Engineer: The target is the polymerase nucleotidyl transferase domain-containing protein from Sulfolobales.

Target sequence: MVKSKSAIESQKRMEELVRDTVYRLNERFPLREVYVFGSRARGDYKDTSDIDLIFVVDGMKDVGIIERMEAISPFIRGDVDFVVISPEEKEGHKLMKGARKVWGRGEGFLGLPVDRSD

Starting minibinder: SMSESERERRERIEREAIETLREALRVMGMEGSEDPERFVKNNGFARLSKLFRKLKKVKDEKKREKAMELFARLTELHKQLM

Folding the sequences together gives this model.
């Protein structure tokens, strides 16, 4: 199925947003990986859909959910929903099912999915 | 697979989370900004960060404190559903 021109531009805009977000976080936090999940991972997003991100950050194992949000939220701009997990939390994490890596330390930006996930 | 008693526990926690979120949205003056049932049932955990950011912008101190209390309860209930 071919995505519309506006849907392709929407994904390109979200790529820029993700790249900028990673840059800001990586300056302040030991960011290891970033995944996309939700509609933009599945490919059934609308032009107006938020982007759903998982930030994998070292040192968060003993940091509560609210404290993680307080630390990260000041660096988030635009229509981004996010979850912060530690590397130890990845295996078995419910949101990791269907998530797709878009950035990794030492790997760089890998891009947002452009194909519909079947 | 989930036993019947585990399903009943999960349903009870979901109902409380839905009501907790509904009340938080009402206190924040944001009824209608989220569908509480859809939020809880569709792994709305990612949306907690967006709700948190909006909560911090509530100007009325009493409402903000109440909303934070409800939000903290919501995060506890969400952990139990994970």
């Amino acid at each position: 199925m071919v995505k519309s021109k506006s849907a392709i531009e929407s994904q390109k805009r979200m790529e820029e947003l993700v790249r900028d977000t990673v840059y800001r976080l990586n300056e302040r936090f030991p960011l290891r990986e970033v995944y996309v999940f939700g509609s933009r991972a599945r490919g059934d997003y609308k032009d107006t859909s938020d982007i759903d991100l998982i930030f994998v950050v070292d040192g968060m194992k003993d940091v509560g959910i609210i404290e993680r949000m307080e630390a990260i939220s000041p660096f988030i701009r635009g229509d981004v929903d996010f979850v912060v997990i530690s590397p130890e939390e990845k295996e078995g994490h419910k949101l990791m099912k269907g998530a797709r890596k878009v950035w990794g330390r030492g790997e760089g930006f890998l891009g947002l999915p452009v194909d519909r996930s079947d | 697979s989930m036993s019947e008693s585990e399903r009943e526990r999960r349903e009870r926690i979901e109902r409380e989370a839905i009501e907790t979120l509904r009340e938080a949205l009402r206190v924040m003056g944001m009824e209608g900004s989220e569908d509480p049932e859809r939020f809880v049932k569709n792994n709305g955990f990612a949306r907690l960060s967006k709700l948190f950011r909006k909560l911090k912008k509530v100007k009325d101190e009493k409402k903000r404190e109440k909303a934070m209390e409800l939000f903290a309860r919501l995060t506890e209930l969400h952990k139990q559903l994970m």

All structures and binding changes here are computed predictions, unconfirmed by measurement.

Does R47→K/F71→L/T75→V in the binder leave binding intact?

Analyst: Yes, predicted binding is essentially untouched. K47 keeps the salt bridge to target D81 and adds one to D52. L71 gives up most of the ring's packing on target I66 and M69, while V75 reaches I66 as well as I65. Gains and losses may cancel. The start remains the running best.

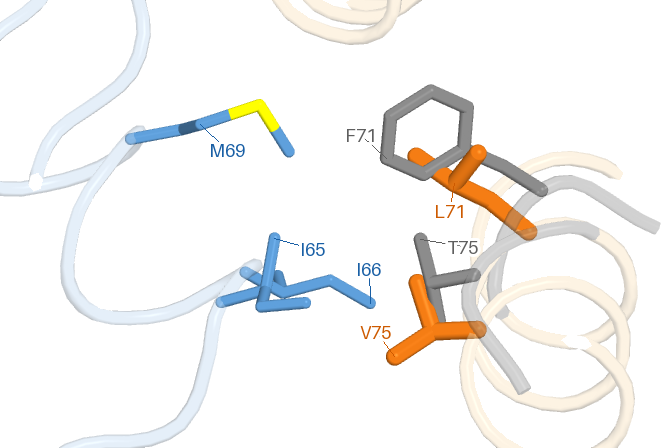
T75→V and F71→L beside target I65, I66 and M69, with old side chains gray, new ones orange and target residues blue. Only one of the repeated predictions is pictured each time, with dashes for its possible hydrogen bonds; a bond that most other predictions lack is treated as absent in the text.

Engineer: How would you describe the impact of T75→S/K79→Y?

Analyst: Negative, the model suggests. Y79 gains contact with target I65, but S75 only grazes the residue that threonine rested on, and binder F45 and F71 lose packing. Threonine's methyl group may matter beside this hydrophobic patch.

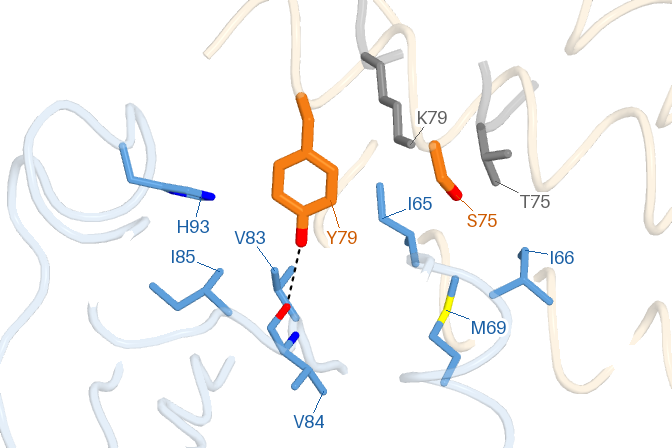
T75→S and K79→Y near target I65, I66 and M69.

Engineer: Does S49→N/K56→E/K79→R reduce binding?

Analyst: Yes, sharply in the prediction, leaving no reliable bound arrangement. Binder S49 originally hydrogen-bonds to the backbone of target F82, while binder K56 and K79 make little or no contact. Asparagine may be too large so close to the target's strand.

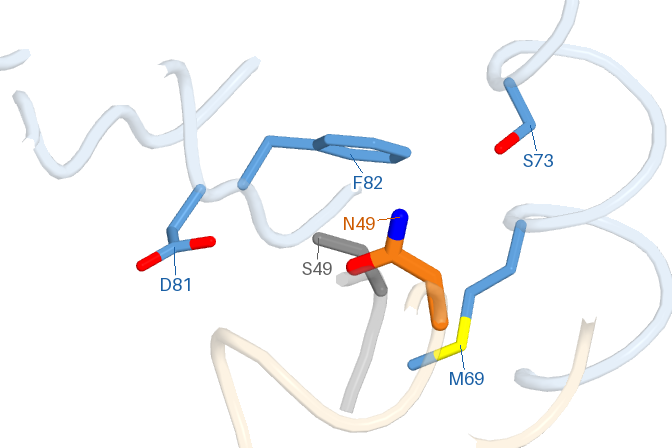
S49→N with target M69, S73, D81 and F82.

Engineer: How would R47→I/A72→M change engagement with the target?

Analyst: It weakens predicted engagement. M72 settles against target I66, which alanine only brushes, but I47 loses the salt bridge to target D81. The added packing perhaps cannot repay the missing charge pair.

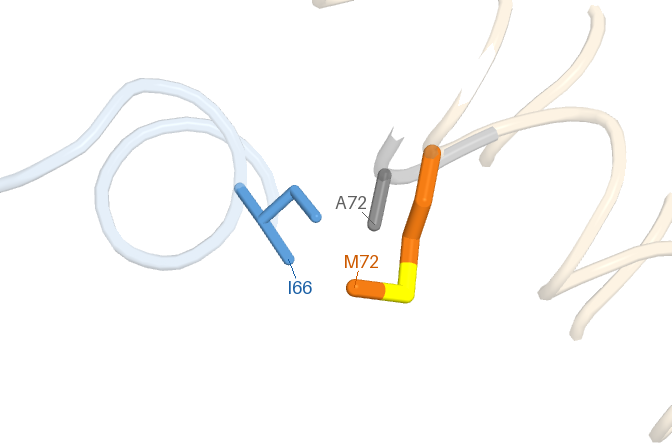
A72→M beside target I66.

Engineer: Should I expect R10→K/L81→F to boost binding?

Analyst: No, expect a decline. K10 avoids arginine's close approach to the like-charged target K94, and F81 loses leucine's faint contact there. Elsewhere, binder F45 loses packing while A46 and R47 gain contacts. These mixed shifts offer no clear explanation.

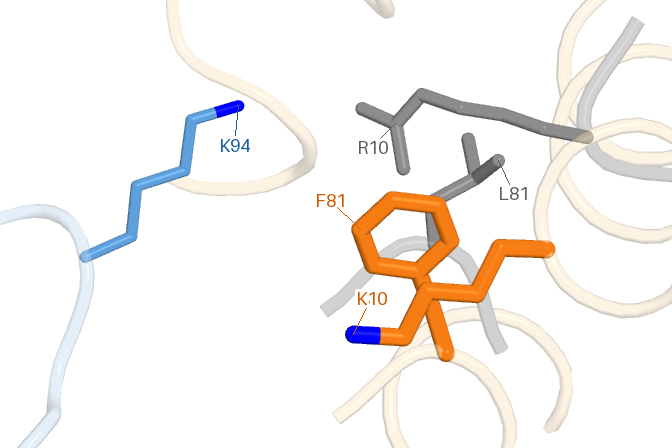
R10→K and L81→F with target K94.

Engineer: Does S49→K/F52→Y/A72→Q leave binding intact?

Analyst: No, it severely impairs predicted binding, and the binder cannot be placed with confidence. A long lysine may not fit where serine meets the backbone of target F82. However, the ring lying on target M69 and E70 changes too, as does the alanine near I66, so the cause is uncertain.

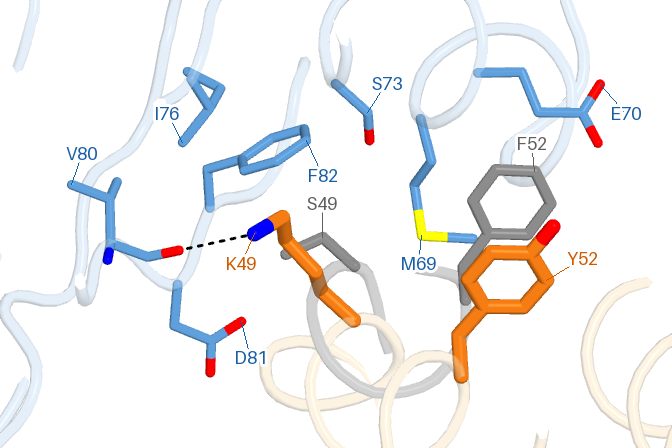
S49→K and F52→Y with target M69, E70 and F82.

Engineer: What impact would R53→S/T75→L have?

Analyst: Strongly negative, most likely, with no dependable modelled complex. Binder R53 lies against target I76 and hydrogen-bonds to the V80 backbone. Serine is probably too short for either job, though leucine might also crowd target I65.

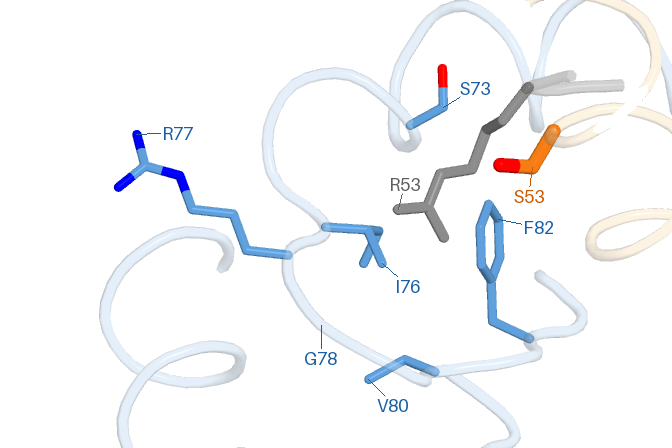
R53→S with target S73, I76 and V80.

Engineer: Does L48→Y/R53→S/K79→H reduce binding?

Analyst: Yes, a large drop is predicted, and the bound position is unresolved. Losing arginine's reach to target V80 is again a plausible cause. Tyrosine also adds bulk where binder L48 skims target M69.

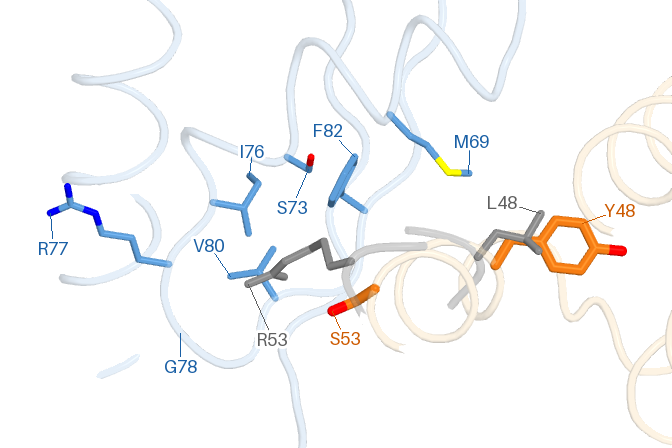
R53→S and L48→Y with target M69, I76 and V80.

Engineer: How would N43→D/F45→M/R47→E change engagement?

Analyst: It weakens modelled engagement, with no trustworthy placement. The ring resting on target I65 and V83 is gone, and glutamate puts a negative charge where arginine pairs with target D81. Lost packing and repulsion could both contribute.

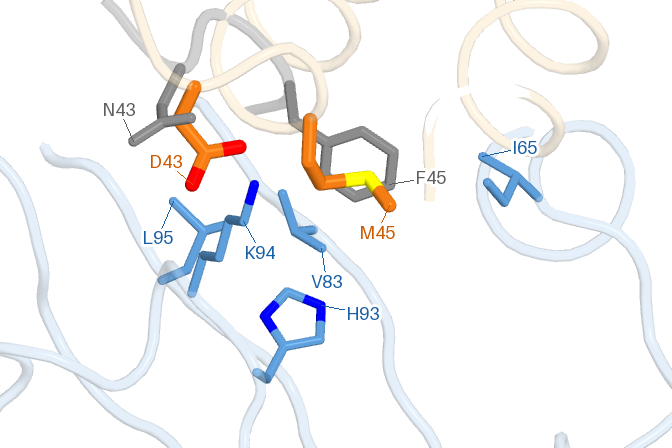
F45→M and N43→D with target I65, V83 and L95.

Engineer: Should I expect a boost from K56→Q/K62→E/R73→E?

Analyst: No, expect no real change. Of these binder residues, only K56 touches the target, lightly at E70, so there is probably little to lose. Binder F45 also loses its packing here, which cautions against blaming earlier declines on that alone. The start is still the running best.

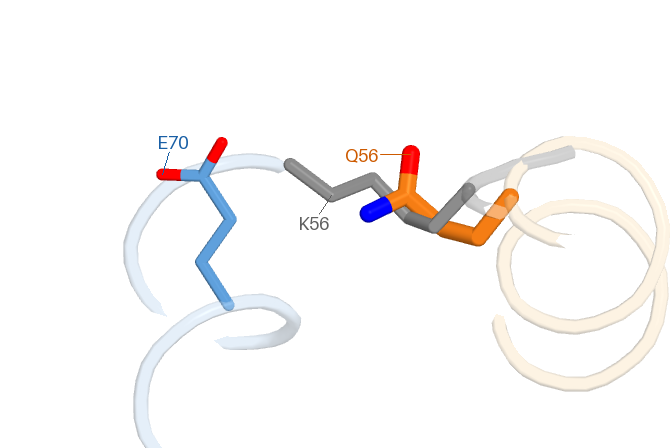
K56→Q beside target E70.

Engineer: Does A46→V/K50→Y/F52→Q leave binding intact?

Analyst: No, predicted binding is badly impaired, and no convincing complex emerges. Originally A46 sits against target F37, K50 pairs with target D50, and F52 covers target M69 and E70. Crowding, lost charge or the missing ring could each be responsible.

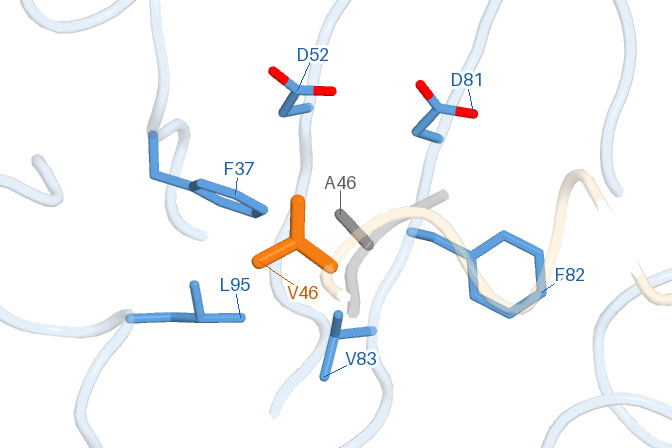
A46→V, laid onto the earlier design's pose, with target F37, V83 and L95.

Engineer: How would you describe the impact of F45→Y/R47→K/M82→L?

Analyst: Positive, according to the prediction. Y45 keeps the aromatic packing on target I65 and V83 and extends it to L95. L82 makes a backbone hydrogen bond to target K94, which methionine hardly reaches. These gains seem to outweigh the salt bridge to target D81 that K47 loses. This variant becomes the running best.

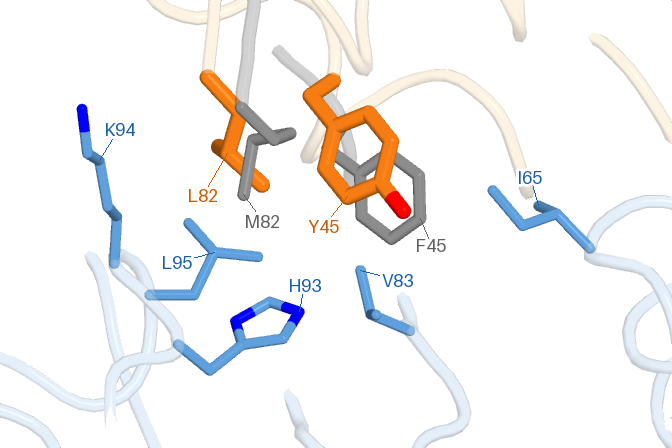
F45→Y and M82→L with target I65, V83, K94 and L95.

Engineer: Does K47→N/M68→F/L82→W reduce binding from there?

Analyst: Yes, the computed reduction is large. W82 leans on target K94 but lacks leucine's backbone hydrogen bond. Yet binder L81 picks up such a bond, F68 gains packing on target I66, and N47 grazes target D81 as lysine does. The contacts do not explain so steep a fall.

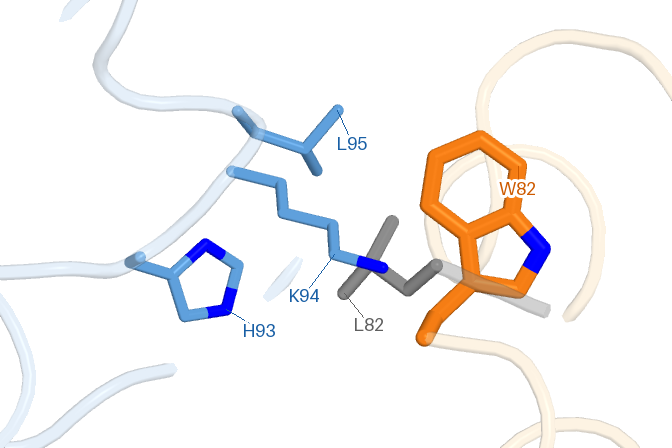
L82→W with target H93, K94 and L95.

Engineer: How would L48→R/F52→L/K79→L change engagement?

Analyst: It greatly weakens predicted engagement, leaving the placement uncertain. In the running best, F52 spans target M69, E70 and S73, and K79 rests on target I65. L52 may cover that helix poorly, while R48 brings a charge near the hydrophobic target M69.

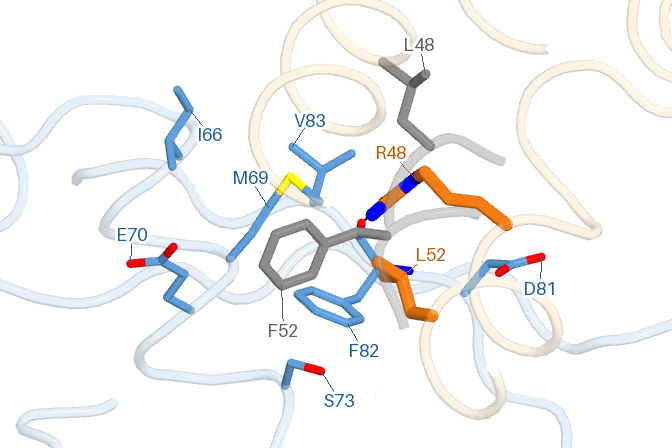
F52→L and L48→R with target M69, E70 and S73.

Engineer: Should I expect I13→V/F52→Y to boost binding?

Analyst: Yes, a boost is predicted. Y52 retains the contacts with target M69, E70 and S73 and adds I66. Binder position 13 has no lasting target contact either way, so tyrosine is the likelier contributor. That also points suspicion toward S49→K or A72→Q in the earlier variant containing Y52. Both new replacements enter the running best.

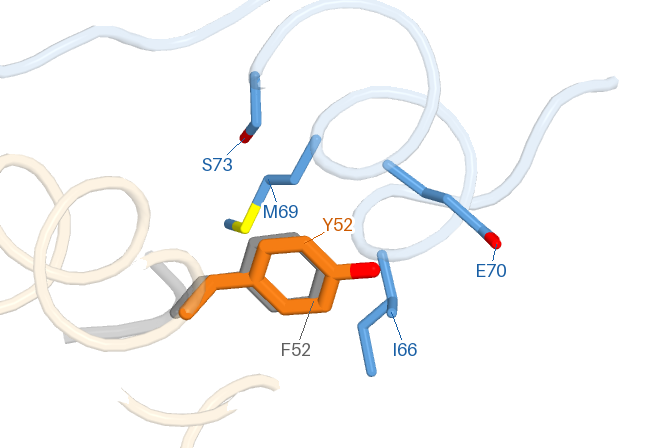
F52→Y with target I66, M69, E70 and S73.

Engineer: Does R53→L/K79→Y/L82→S leave binding intact?

Analyst: No, it heavily impairs modelled binding. L53 still lies against target S73 and I76, but its side chain cannot hydrogen-bond to the V80 backbone. Y79 loses target I65, and S82 lets go of target K94 and L95. Packing alone may be insufficient at position 53, though the other losses could matter as much.

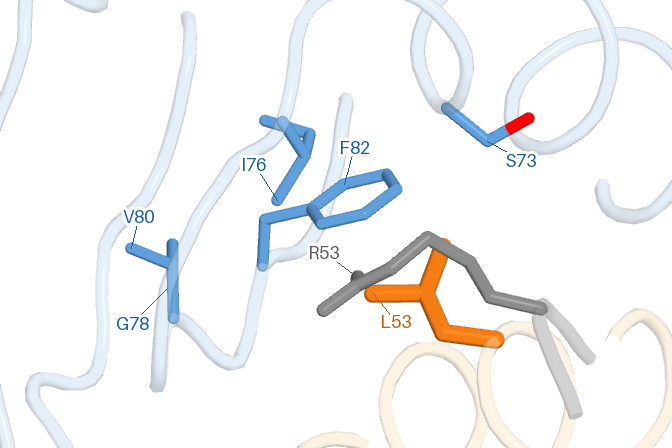
R53→L with target S73, I76 and V80.

Engineer: What is the impact of L48→I/R53→A/L82→I?

Analyst: Very negative, the prediction indicates, with no credible bound geometry. Alanine cannot reproduce arginine's reach to target I76 and V80. The isoleucines branch closer to the backbone than leucine does, which might also disturb packing on target M69, K94 and L95.

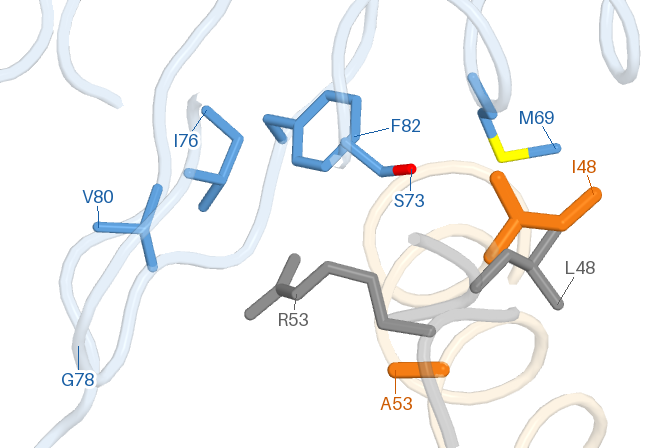
R53→A and L48→I with target M69, I76 and V80.

Engineer: Does K57→A/T75→V/K79→Q reduce binding?

Analyst: No, it increases predicted binding. V75 swaps threonine's hydroxyl for a methyl and touches target I66 as well as I65, plausibly a better match for two hydrophobic side chains. Q79 keeps lysine's contact with target I65, and position 57 stays off the interface. Valine also appears in the neutral first variant, so it cannot take sole credit. All three join the running best.

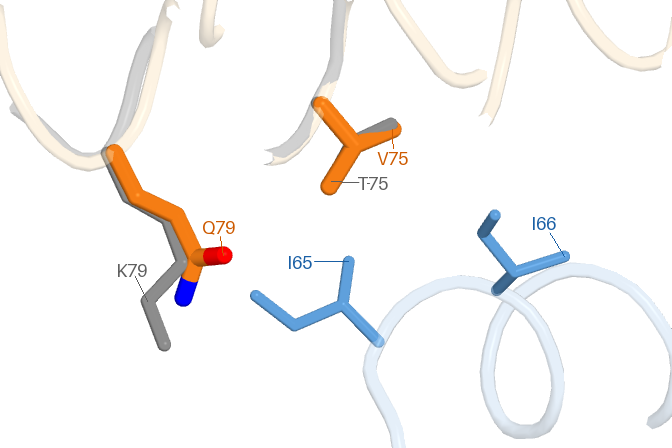
T75→V and K79→Q with target I65 and I66.

Engineer: How would E14→A/G44→P/F71→L change engagement?

Analyst: It weakens computed engagement drastically. L71 keeps target I66 but loses M69, and binder L82 slips off target L95. Since the first variant tolerates F71→L, that replacement may not be the main cause. Positions 14 and 44 make no steady contact, but proline could strain the binder's third helix.

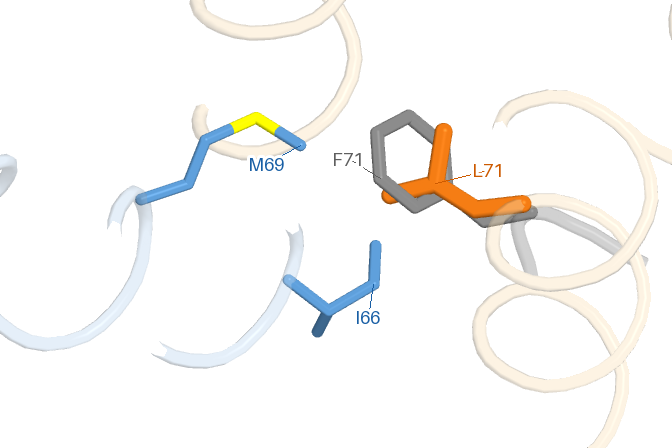
F71→L with target I66 and M69.

Engineer: Which design is best overall?

Analyst: The one carrying I13→V/F45→Y/R47→K/F52→Y/K57→A/T75→V/K79→Q/M82→L. It is predicted to bind far better than the start, with a confidently modelled interface.

Final sequence: SMSESERERRERVEREAIETLREALRVMGMEGSEDPERFVKNNGYAKLSKLYRKLKAVKDEKKREKAMELFARLVELHQQLL

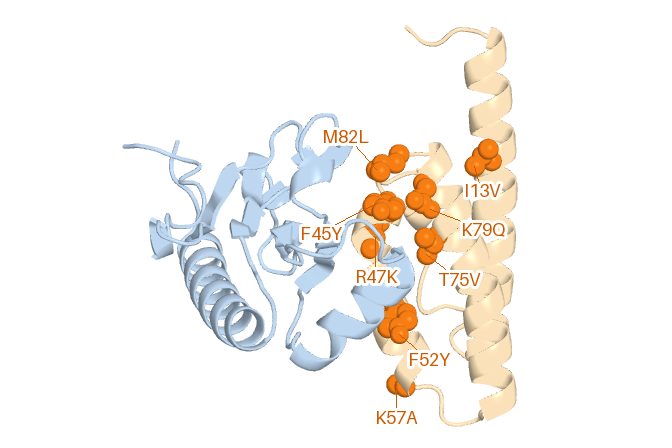
The final complex, with the target pale blue, the binder pale orange and side chains that differ from the start as orange spheres.

Engineer: What does this target want from a binder?

Analyst: The predictions favor an interface centered on the binder's third helix, although every variant combines replacements, so individual preferences are inferred. Tyrosine suits position 45, against target V83 and L95, and position 52, across target I66, M69, E70 and S73. Small A46 fits against target F37, and small, polar S49 bonds to the target F82 backbone. K50 supplies a positive charge for target D50 and D79, while R53 has the length and hydrogen-bond donors to reach target V80.

On the fourth helix, they favor hydrophobic F71 and V75 over target I65, I66 and M69, with Q79 alongside, followed by a terminal leucine against target K94 and L95.

They argue against enlarging S49, replacing R53, removing the ring at 52 or exchanging L82 for tryptophan, serine or isoleucine, all of which accompany large predicted losses. Every variant lacking a positive charge at 47 also fares worse, and proline at 44 is best avoided.